# Substitutions in a minibinder against Pontibacillus RNase H

The target is RNase H from Pontibacillus: MTNHEQIKDEIYALETKLLKPEIRASRDELDQLIADDFWEFGSSGESFGKENVLERLPKVKRAEGFSVSDFDARLLASDVVLTTFKTYKASKDQHALRSSIWKKNNGHWQMTFHQGTLIVQ

The starting minibinder: SAKEETKEELEYIIDISEFFLKNGFLLEDEIDAAEDFLEENGIYGFDAYGGDKKAYEEAIAKLKKILAKV

Predicted structure:
Amino acid sequence: MTNHEQIKDEIYALETKLLKPEIRASRDELDQLIADDFWEFGSSGESFGKENVLERLPKVKRAEGFSVSDFDARLLASDVVLTTFKTYKASKDQHALRSSIWKKNNGHWQMTFHQGTLIVQ
Amino acid sequence: SAKEETKEELEYIIDISEFFLKNGFLLEDEIDAAEDFLEENGIYGFDAYGGDKKAYEEAIAKLKKILAKV
């Protein structure tokens, strides 16, 4: 297994972990996975940072998981990975294209950017 | 009880809706939770948090009236 394959597998595990309802409900787990300089462009045209996620995401009622497909990870630098993937949310029959940037900080990979784009049918 | 759970969830939906009016954003999960709750309870007119402010204020007022009856 190459070093690139190991990094891709690790990033896949982290990306899918962050999509689990039990992780999204935990401020401590989110704090470990999300970089302090995190920024997201949401699918409704809004933007927000780490503290907004940590304060609000764990409080969400009806939290649900996502299905992931078409995952790809591309090592942009030794400590920077770009991911692209699709998500499916069954409750809304909703597909989205997503991208994230992961950066290695103090030995740990953390998400520093996310953007989701809804697929309209 | 089911009545207490409905009340708590409606209060939550009102809280995040008022947050949106004030701050101009919601997390994707917050939008999804609100839309799912509203559809399940037959409460229409809240399809997107991208409508004009006045229409959304009227929608929040409707939710508050429903809450008062729970």

All structures and binding outcomes here come from computer prediction rather than measurement.

## Phenylalanine in place of Ile16, tyrosine in place of Phe19

Problem: What do two larger side chains do in the binder's first helix?

Solution: The modelled interaction gets weaker, so the starting design remains the current lead. Position 16 still only grazes target Arg56, and Tyr19 lies against that arginine as Phe19 does. Binder Glu28 even gains a hydrogen bond to target Ser43, so the contacts leave the decline unexplained.

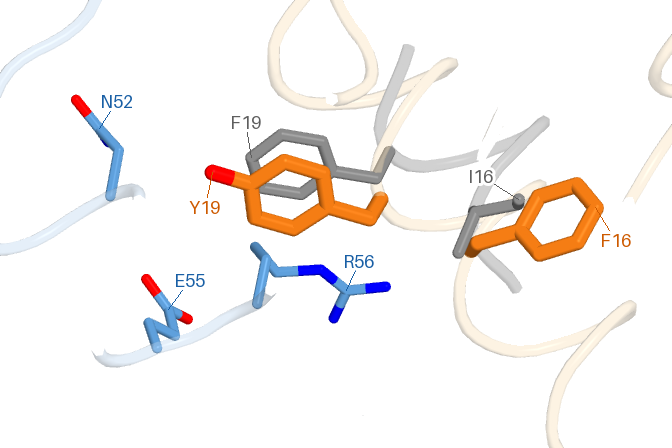
Phe16 and Tyr19 near target Arg56, with old side chains gray, new ones orange and target residues blue. Here and below, any dashes link polar atoms that lie close in one sampled model; the text counts only contacts that most of the models share.

## Glutamine in place of Leu27, valine in place of Ile31

Problem: How does the binder take a polar loop residue and a smaller side chain in helix 2?

Solution: The pair is predicted to be severely damaging, leaving no reliable binding pose. Leu27 normally nestles against target Phe48, Arg56 and Leu57, whereas Ile31 only brushes target Ser44. An amide on that largely hydrophobic patch is the likelier cause.

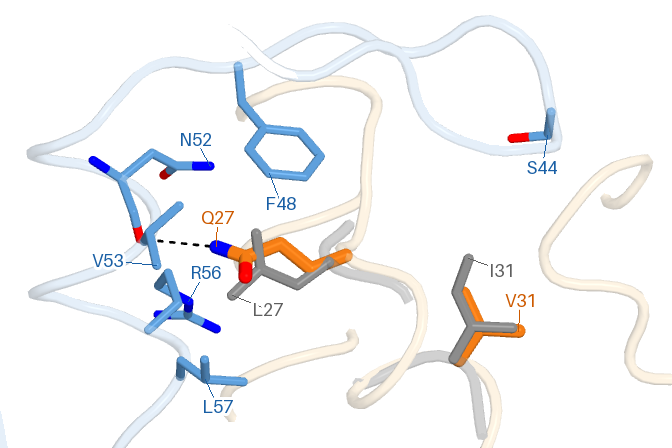
Gln27 and Val31 with target Ser44, Phe48, Arg56 and Leu57.

## Alanine in place of Asp29, leucine in place of Val70

Problem: What follows from removing a charge in helix 2 and enlarging the last residue?

Solution: The modelled interaction gets stronger, and this variant becomes the current lead. Ala29 gives up the aspartate's salt bridge to target Arg24 and its contact with target Leu57, but keeps target Val60. Binder Asp32 and Ala33 gain packing against target Glu64 and Arg62, respectively. A carboxylate beside hydrophobic residues may cost more than its salt bridge repays. Position 70 makes no lasting target contact with either residue.

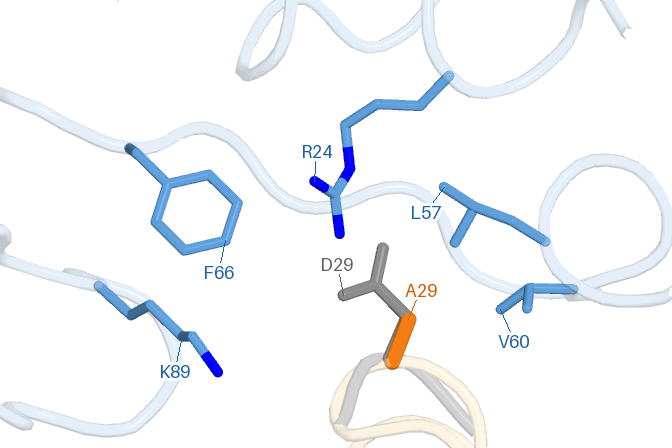
Ala29 with target Arg24, Leu57 and Val60.

## Phenylalanine in place of Tyr12, threonine in place of Phe37

Problem: What if helix 1 loses a hydroxyl and helix 2 trades a ring for one?

Solution: This is predicted to be advantageous, and both substitutions carry forward. Phe12 keeps the tyrosine's packing against target Lys59 and Val60, though not Lys61. Phe37 hardly reaches target Arg62 by this stage, whereas Thr37 hydrogen-bonds to it, plausibly a better match for a guanidinium group. Binder Tyr49 also settles against target Leu118.

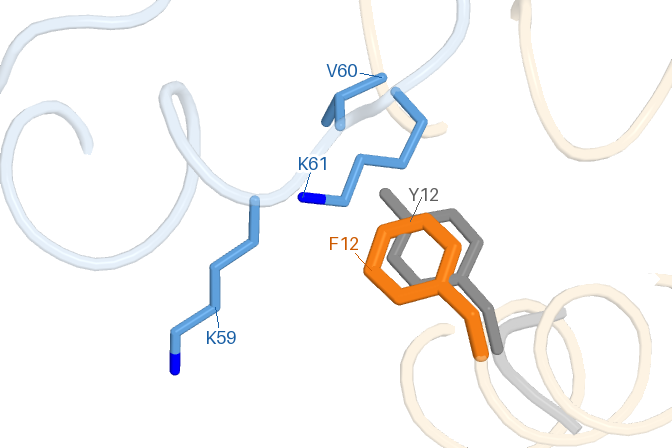
Phe12 with target Lys59, Val60 and Lys61.

## Tyrosine in place of Phe12, asparagine in place of Phe19

Problem: Can both of these helix 1 positions be more polar?

Solution: The variant is computed to be highly unfavorable. Tyr12 touches the same target residues as Phe12, but Asn19 loses the ring's hold on target Arg56. Binder Phe25 picks up contacts with that arginine, while binder Leu27 leaves target Val53. Losing the ring at 19 probably matters most, as it can shield the arginine's long side chain.

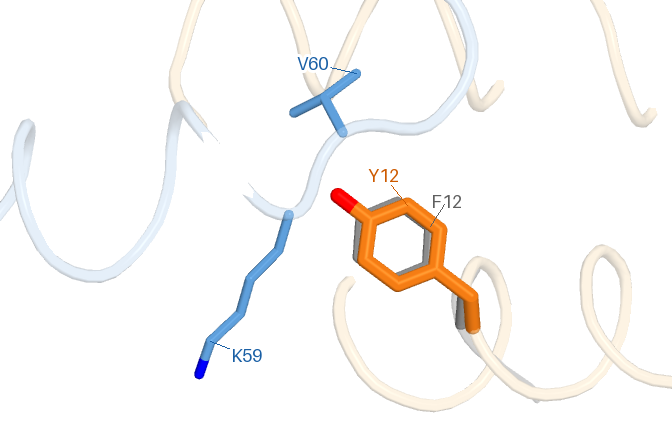
Tyr12 with target Lys59 and Val60.

## Tyrosine in place of Phe12, phenylalanine in place of Tyr49

Problem: What happens when helix 1 gains a hydroxyl and the loop after helix 2 loses one?

Solution: The modelled interaction gets much weaker. Phe49 abandons the tyrosine's packing against target Ser43 and Leu118, merely skimming Ser44. Tyr12 shifts from target Lys59 and Val60 to Lys61, and binder Glu28 approaches the like-charged target Glu40. The binder seems to sit differently, and either substitution could be responsible.

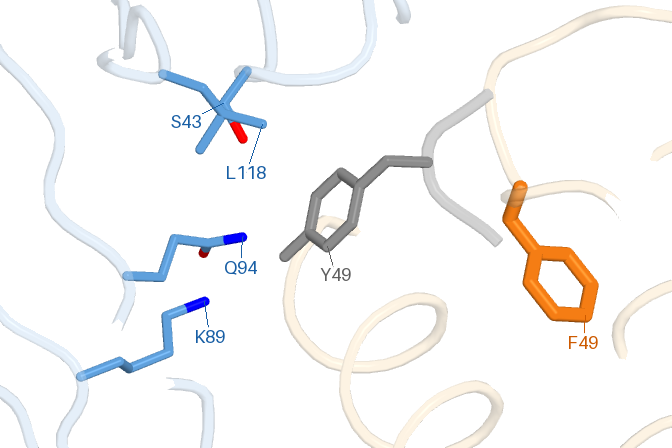
Phe49 with target Ser43 and Leu118.

## Tyrosine in place of Leu27, glutamate in place of Asp32

Problem: How do a loop aromatic and a longer acid in helix 2 fare?

Solution: They are predicted to be strongly deleterious, and the complex cannot be placed with confidence. Leu27 fits among target Phe48, Val53, Arg56 and Leu57, where tyrosine may be too bulky or polar. Asp32 pairs with target Lys89 close to the acidic target Glu64, so extra reach could upset that balance.

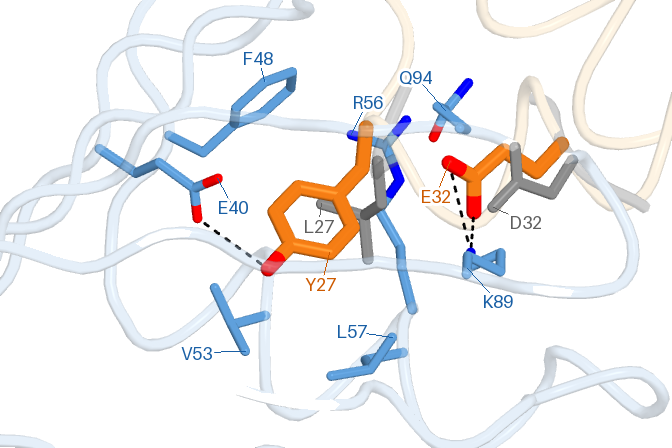
Tyr27 and Glu32 with target Phe48, Val53, Arg56, Leu57 and Lys89.

## Serine in place of Asp32, leucine in place of Thr37

Problem: What comes of a neutral side chain and a hydrophobic one in helix 2?

Solution: The computed outcome is unfavorable. Ser32 replaces repulsion from target Glu64 with a hydrogen bond and keeps the backbone hydrogen bond to target Lys92, but forfeits the salt bridge to target Lys89. Leu37 rests against target Arg62 without the threonine's hydrogen bond. These losses apparently outweigh the relief.

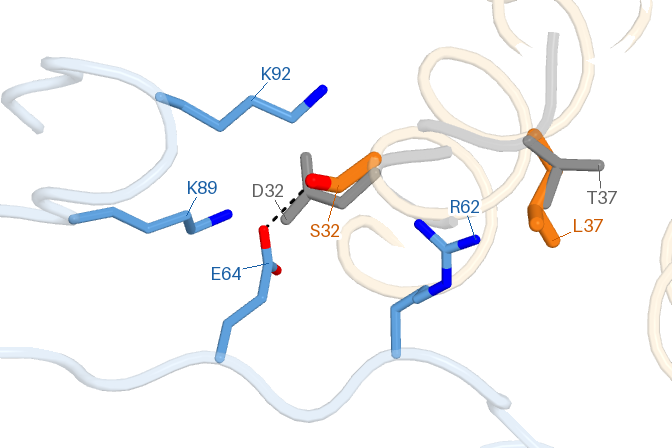
Ser32 and Leu37 with target Arg62, Glu64, Lys89 and Lys92.

## Asparagine in place of Glu9, tryptophan in place of Thr37

Problem: What do an amide in helix 1 and a large ring in helix 2 bring?

Solution: The modelled interaction weakens. Target Arg62 loses both its salt bridge from Glu9 and its hydrogen bond from Thr37, receiving only packing from Trp37. A new salt bridge between binder Asp15 and target Arg56 does not compensate. Arg62 appears to prefer polar partners at these positions.

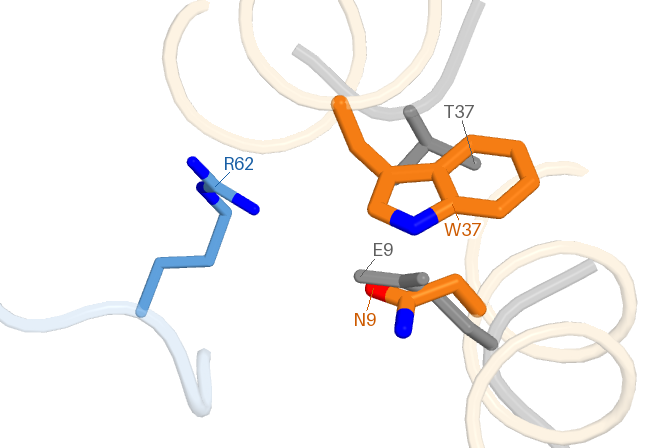
Asn9 and Trp37 with target Arg62.

## Methionine in place of Phe25, phenylalanine in place of Leu27

Problem: Can the ring move two places along the loop between helices 1 and 2?

Solution: The move is predicted to be very damaging. Met25 makes a backbone hydrogen bond to target Arg56 but loses the ring's packing against target Glu46, Phe48 and Asn52. Phe27 keeps the leucine's partners and adds target Asn52, yet binder Glu30 stops packing against Arg56. The loop's fit probably depends on shape as well as hydrophobicity.

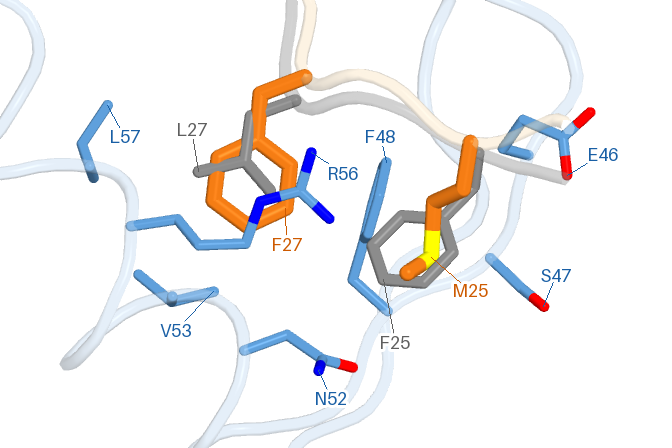
Met25 and Phe27 with target Glu46, Phe48, Asn52 and Arg56.

## Tyrosine in place of Leu26, leucine in place of Glu30

Problem: What results from a bigger loop residue and one less acid in helix 2?

Solution: A large loss is predicted, with no trustworthy pose. Leu26 has only glancing target contacts, but Glu30 both packs against target Arg56 and forms a salt bridge with it. Leucine cannot supply that charge, which is the more evident explanation.

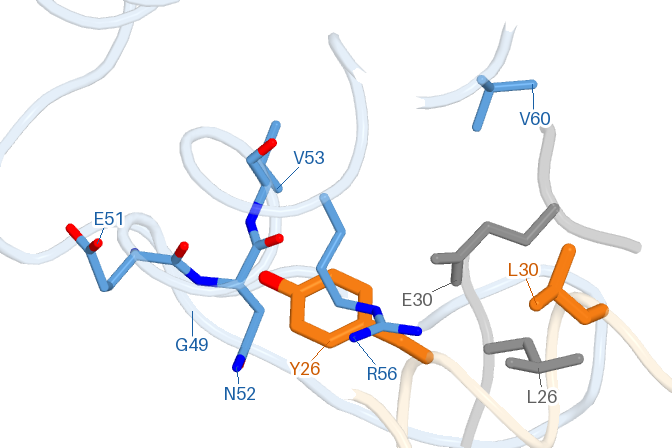
Tyr26 and Leu30, overlaid on the earlier design's pose, with target Asn52, Val53 and Arg56.

## Isoleucine in place of Phe25, serine in place of Tyr49

Problem: How does the binder respond to smaller residues in two loops?

Solution: The pair is computed to be very unfavorable, and the binding pose becomes uncertain. It removes the ring lying against target Glu46, Phe48 and Asn52, and the one against target Ser43 and Leu118. Smaller side chains presumably cannot cover these surfaces.

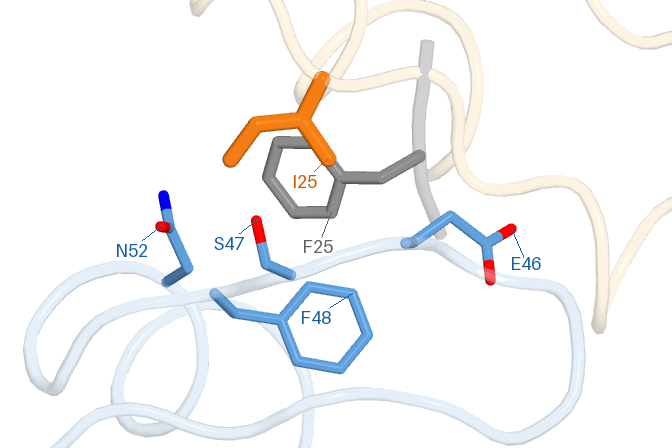
Ile25 with target Glu46, Phe48 and Asn52.

## Leucine in place of Phe12, phenylalanine in place of Leu27

Problem: What if a helix 1 position and a loop position exchange side chains?

Solution: The modelled interaction gets far weaker. Leu12 keeps target Lys59 but loses Val60, while Phe27 again adds target Asn52. Binder Ala29 leaves Val60, binder Glu30 loses its packing against target Arg56, and binder Thr37 its hydrogen bond to target Arg62. The larger ring may push helix 2 out of position.

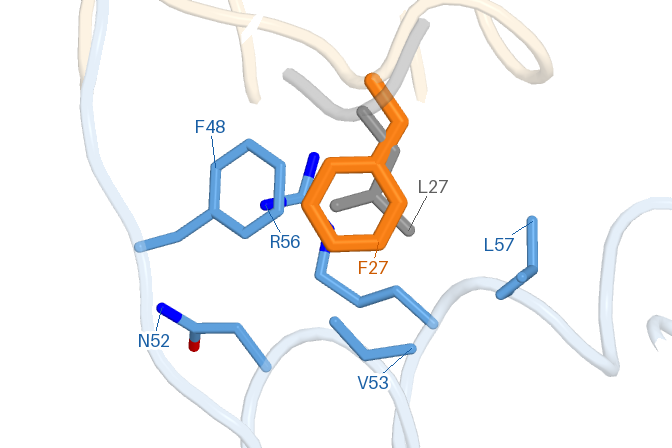
Phe27 with target Phe48, Asn52, Val53, Arg56 and Leu57.

## Glutamate in place of Gly24, tyrosine in place of Ala33

Problem: What happens when two tiny residues, in the loop and helix 2, grow?

Solution: The change is predicted to be highly deleterious, and no dependable pose emerges. Gly24 just reaches target Glu46, which could repel a glutamate, and glycine may also help the loop turn. Ala33 lightly touches target Val60 and Arg62, perhaps leaving no room for tyrosine.

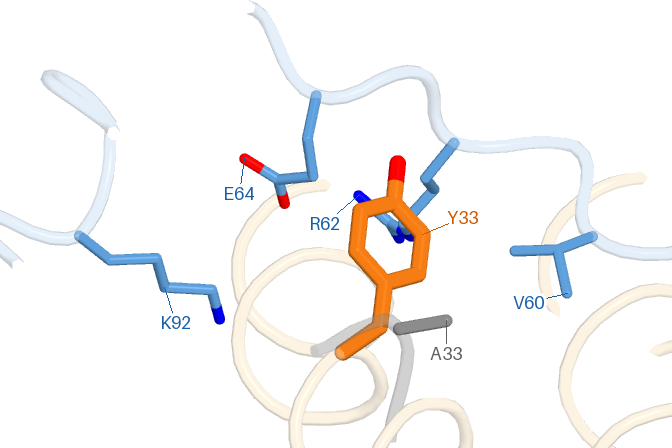
Tyr33, overlaid on the earlier design's pose, with target Val60 and Arg62.

## Lysine in place of Ile31, proline in place of Lys53

Problem: What do a positive charge in helix 2 and a proline in helix 3 do?

Solution: They are predicted to be beneficial, and this variant becomes the current lead. Where isoleucine only brushes target Ser44, Lys31 hydrogen-bonds to it and forms a salt bridge with target Glu46. Binder Tyr49 adds a backbone hydrogen bond to Ser44. Lysine's fit to this polar, acidic patch is the likely reason, although position 53, without steady target contact, could act through the fold.

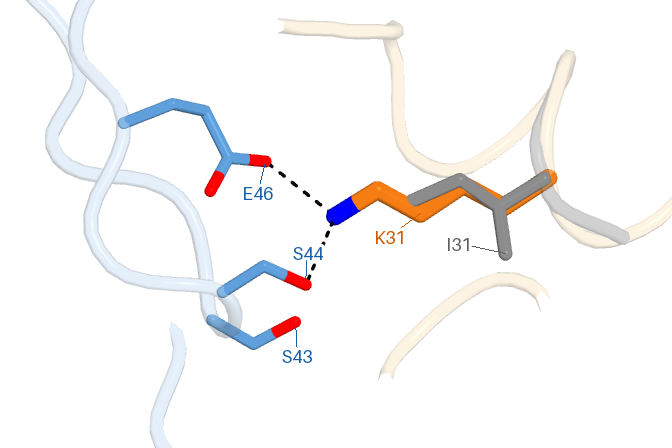
Lys31 with target Ser43, Ser44 and Glu46.

## Glutamine in place of Glu28, methionine in place of Ala33

Problem: How does helix 2 fare with an amide and a longer hydrophobic residue?

Solution: The modelled interaction becomes much weaker. Gln28 trades salt bridges with target Lys89 and Arg98 for hydrogen bonds to target Ser43, Gln94 and Arg98. Met33 packs against target Val60 instead of Arg62, and binder Tyr49 loses its backbone hydrogen bond. Lost charge and added bulk may both contribute.

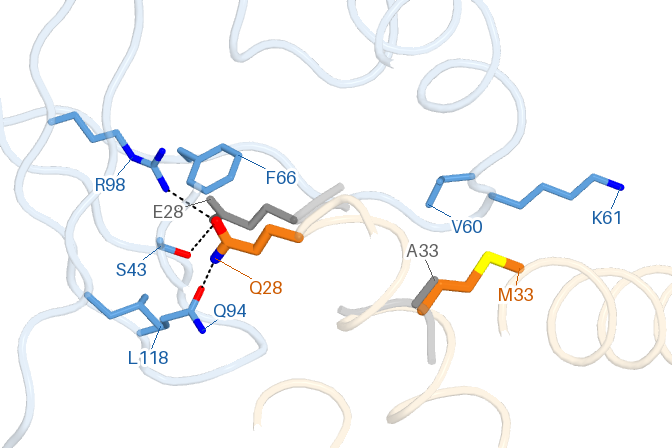
Gln28 and Met33 with target Ser43, Val60, Gln94 and Arg98.

## Tyrosine in place of Phe19, tryptophan in place of Glu30

Problem: What is the effect of larger, aromatic side chains in helices 1 and 2?

Solution: The prediction is sharply unfavorable, with the binder's placement in doubt. Both original residues lie against target Arg56. Tyr19 retains that contact in an earlier variant, so suspicion falls on tryptophan, which adds bulk and cannot form Glu30's salt bridge.

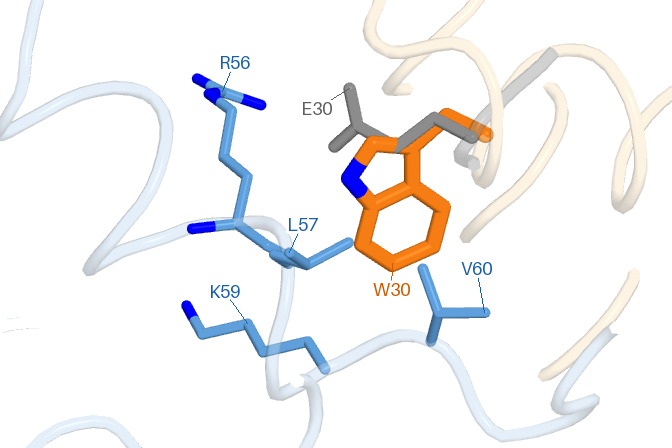
Trp30 with target Arg56, Leu57, Lys59 and Val60.

## Arginine in place of Gly24, tryptophan in place of Glu30

Problem: What if the same tryptophan accompanies a positive charge in the loop?

Solution: This is predicted to be severely damaging, again without a credible pose. An arginine at binder position 24 might pair with target Glu46, but it removes the glycine's flexibility, and target Arg56 still loses its salt bridge from Glu30. Either could explain the result.

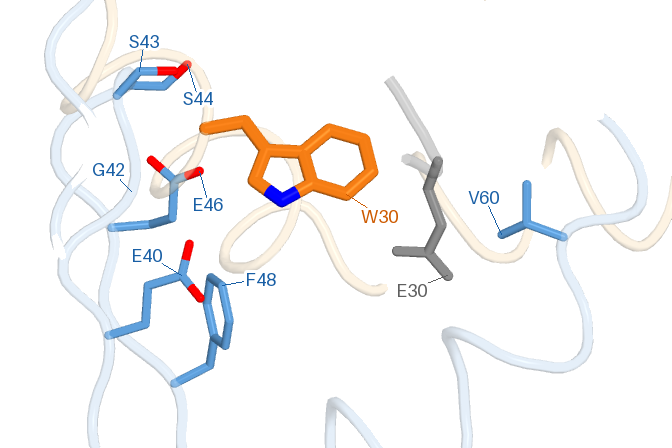
Trp30, overlaid on the earlier design's pose, with target Glu46, Phe48 and Val60.

## The final design and what the target wants

The best design carries Phe12, Ala29, Lys31, Thr37, Pro53 and Leu70. Its modelled interaction is far stronger than the starting design's, and its interface is predicted with confidence.

Final sequence: SAKEETKEELEFIIDISEFFLKNGFLLEAEKDAAEDTLEENGIYGFDAYGGDPKAYEEAIAKLKKILAKL

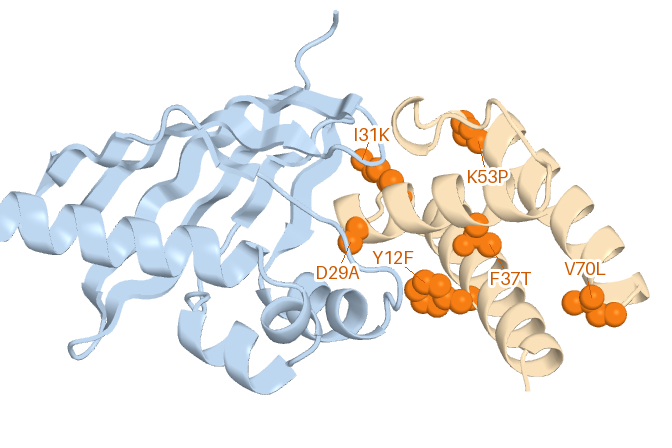
The final complex, with the target pale blue, the binder pale orange and side chains that differ from the start as orange spheres.

Because substitutions come in pairs, preferences at single positions are inferences. The predictions favor a hydrophobic center, with binder Phe25 and Leu27 against target Phe48, Phe12 and Ala29 against target Val60, and Phe19 against target Arg56. Binder Tyr49 covers target Leu118.

Around this center they favor complementary charges and hydrogen bonds. Binder Glu30 pairs with target Arg56, Glu28 with target Lys89 and Arg98, and Lys31 with target Glu46. Binder Asp32, Glu35 and Asp36 meet target Lys89 or Lys92, while binder Glu9, Thr37 and Glu40 engage target Arg62.

The predictions argue against enlarging binder Gly24 or Ala33, putting polar or aromatic residues at 27, removing the rings at 19, 25 or 49, and neutralizing Glu28 or Glu30.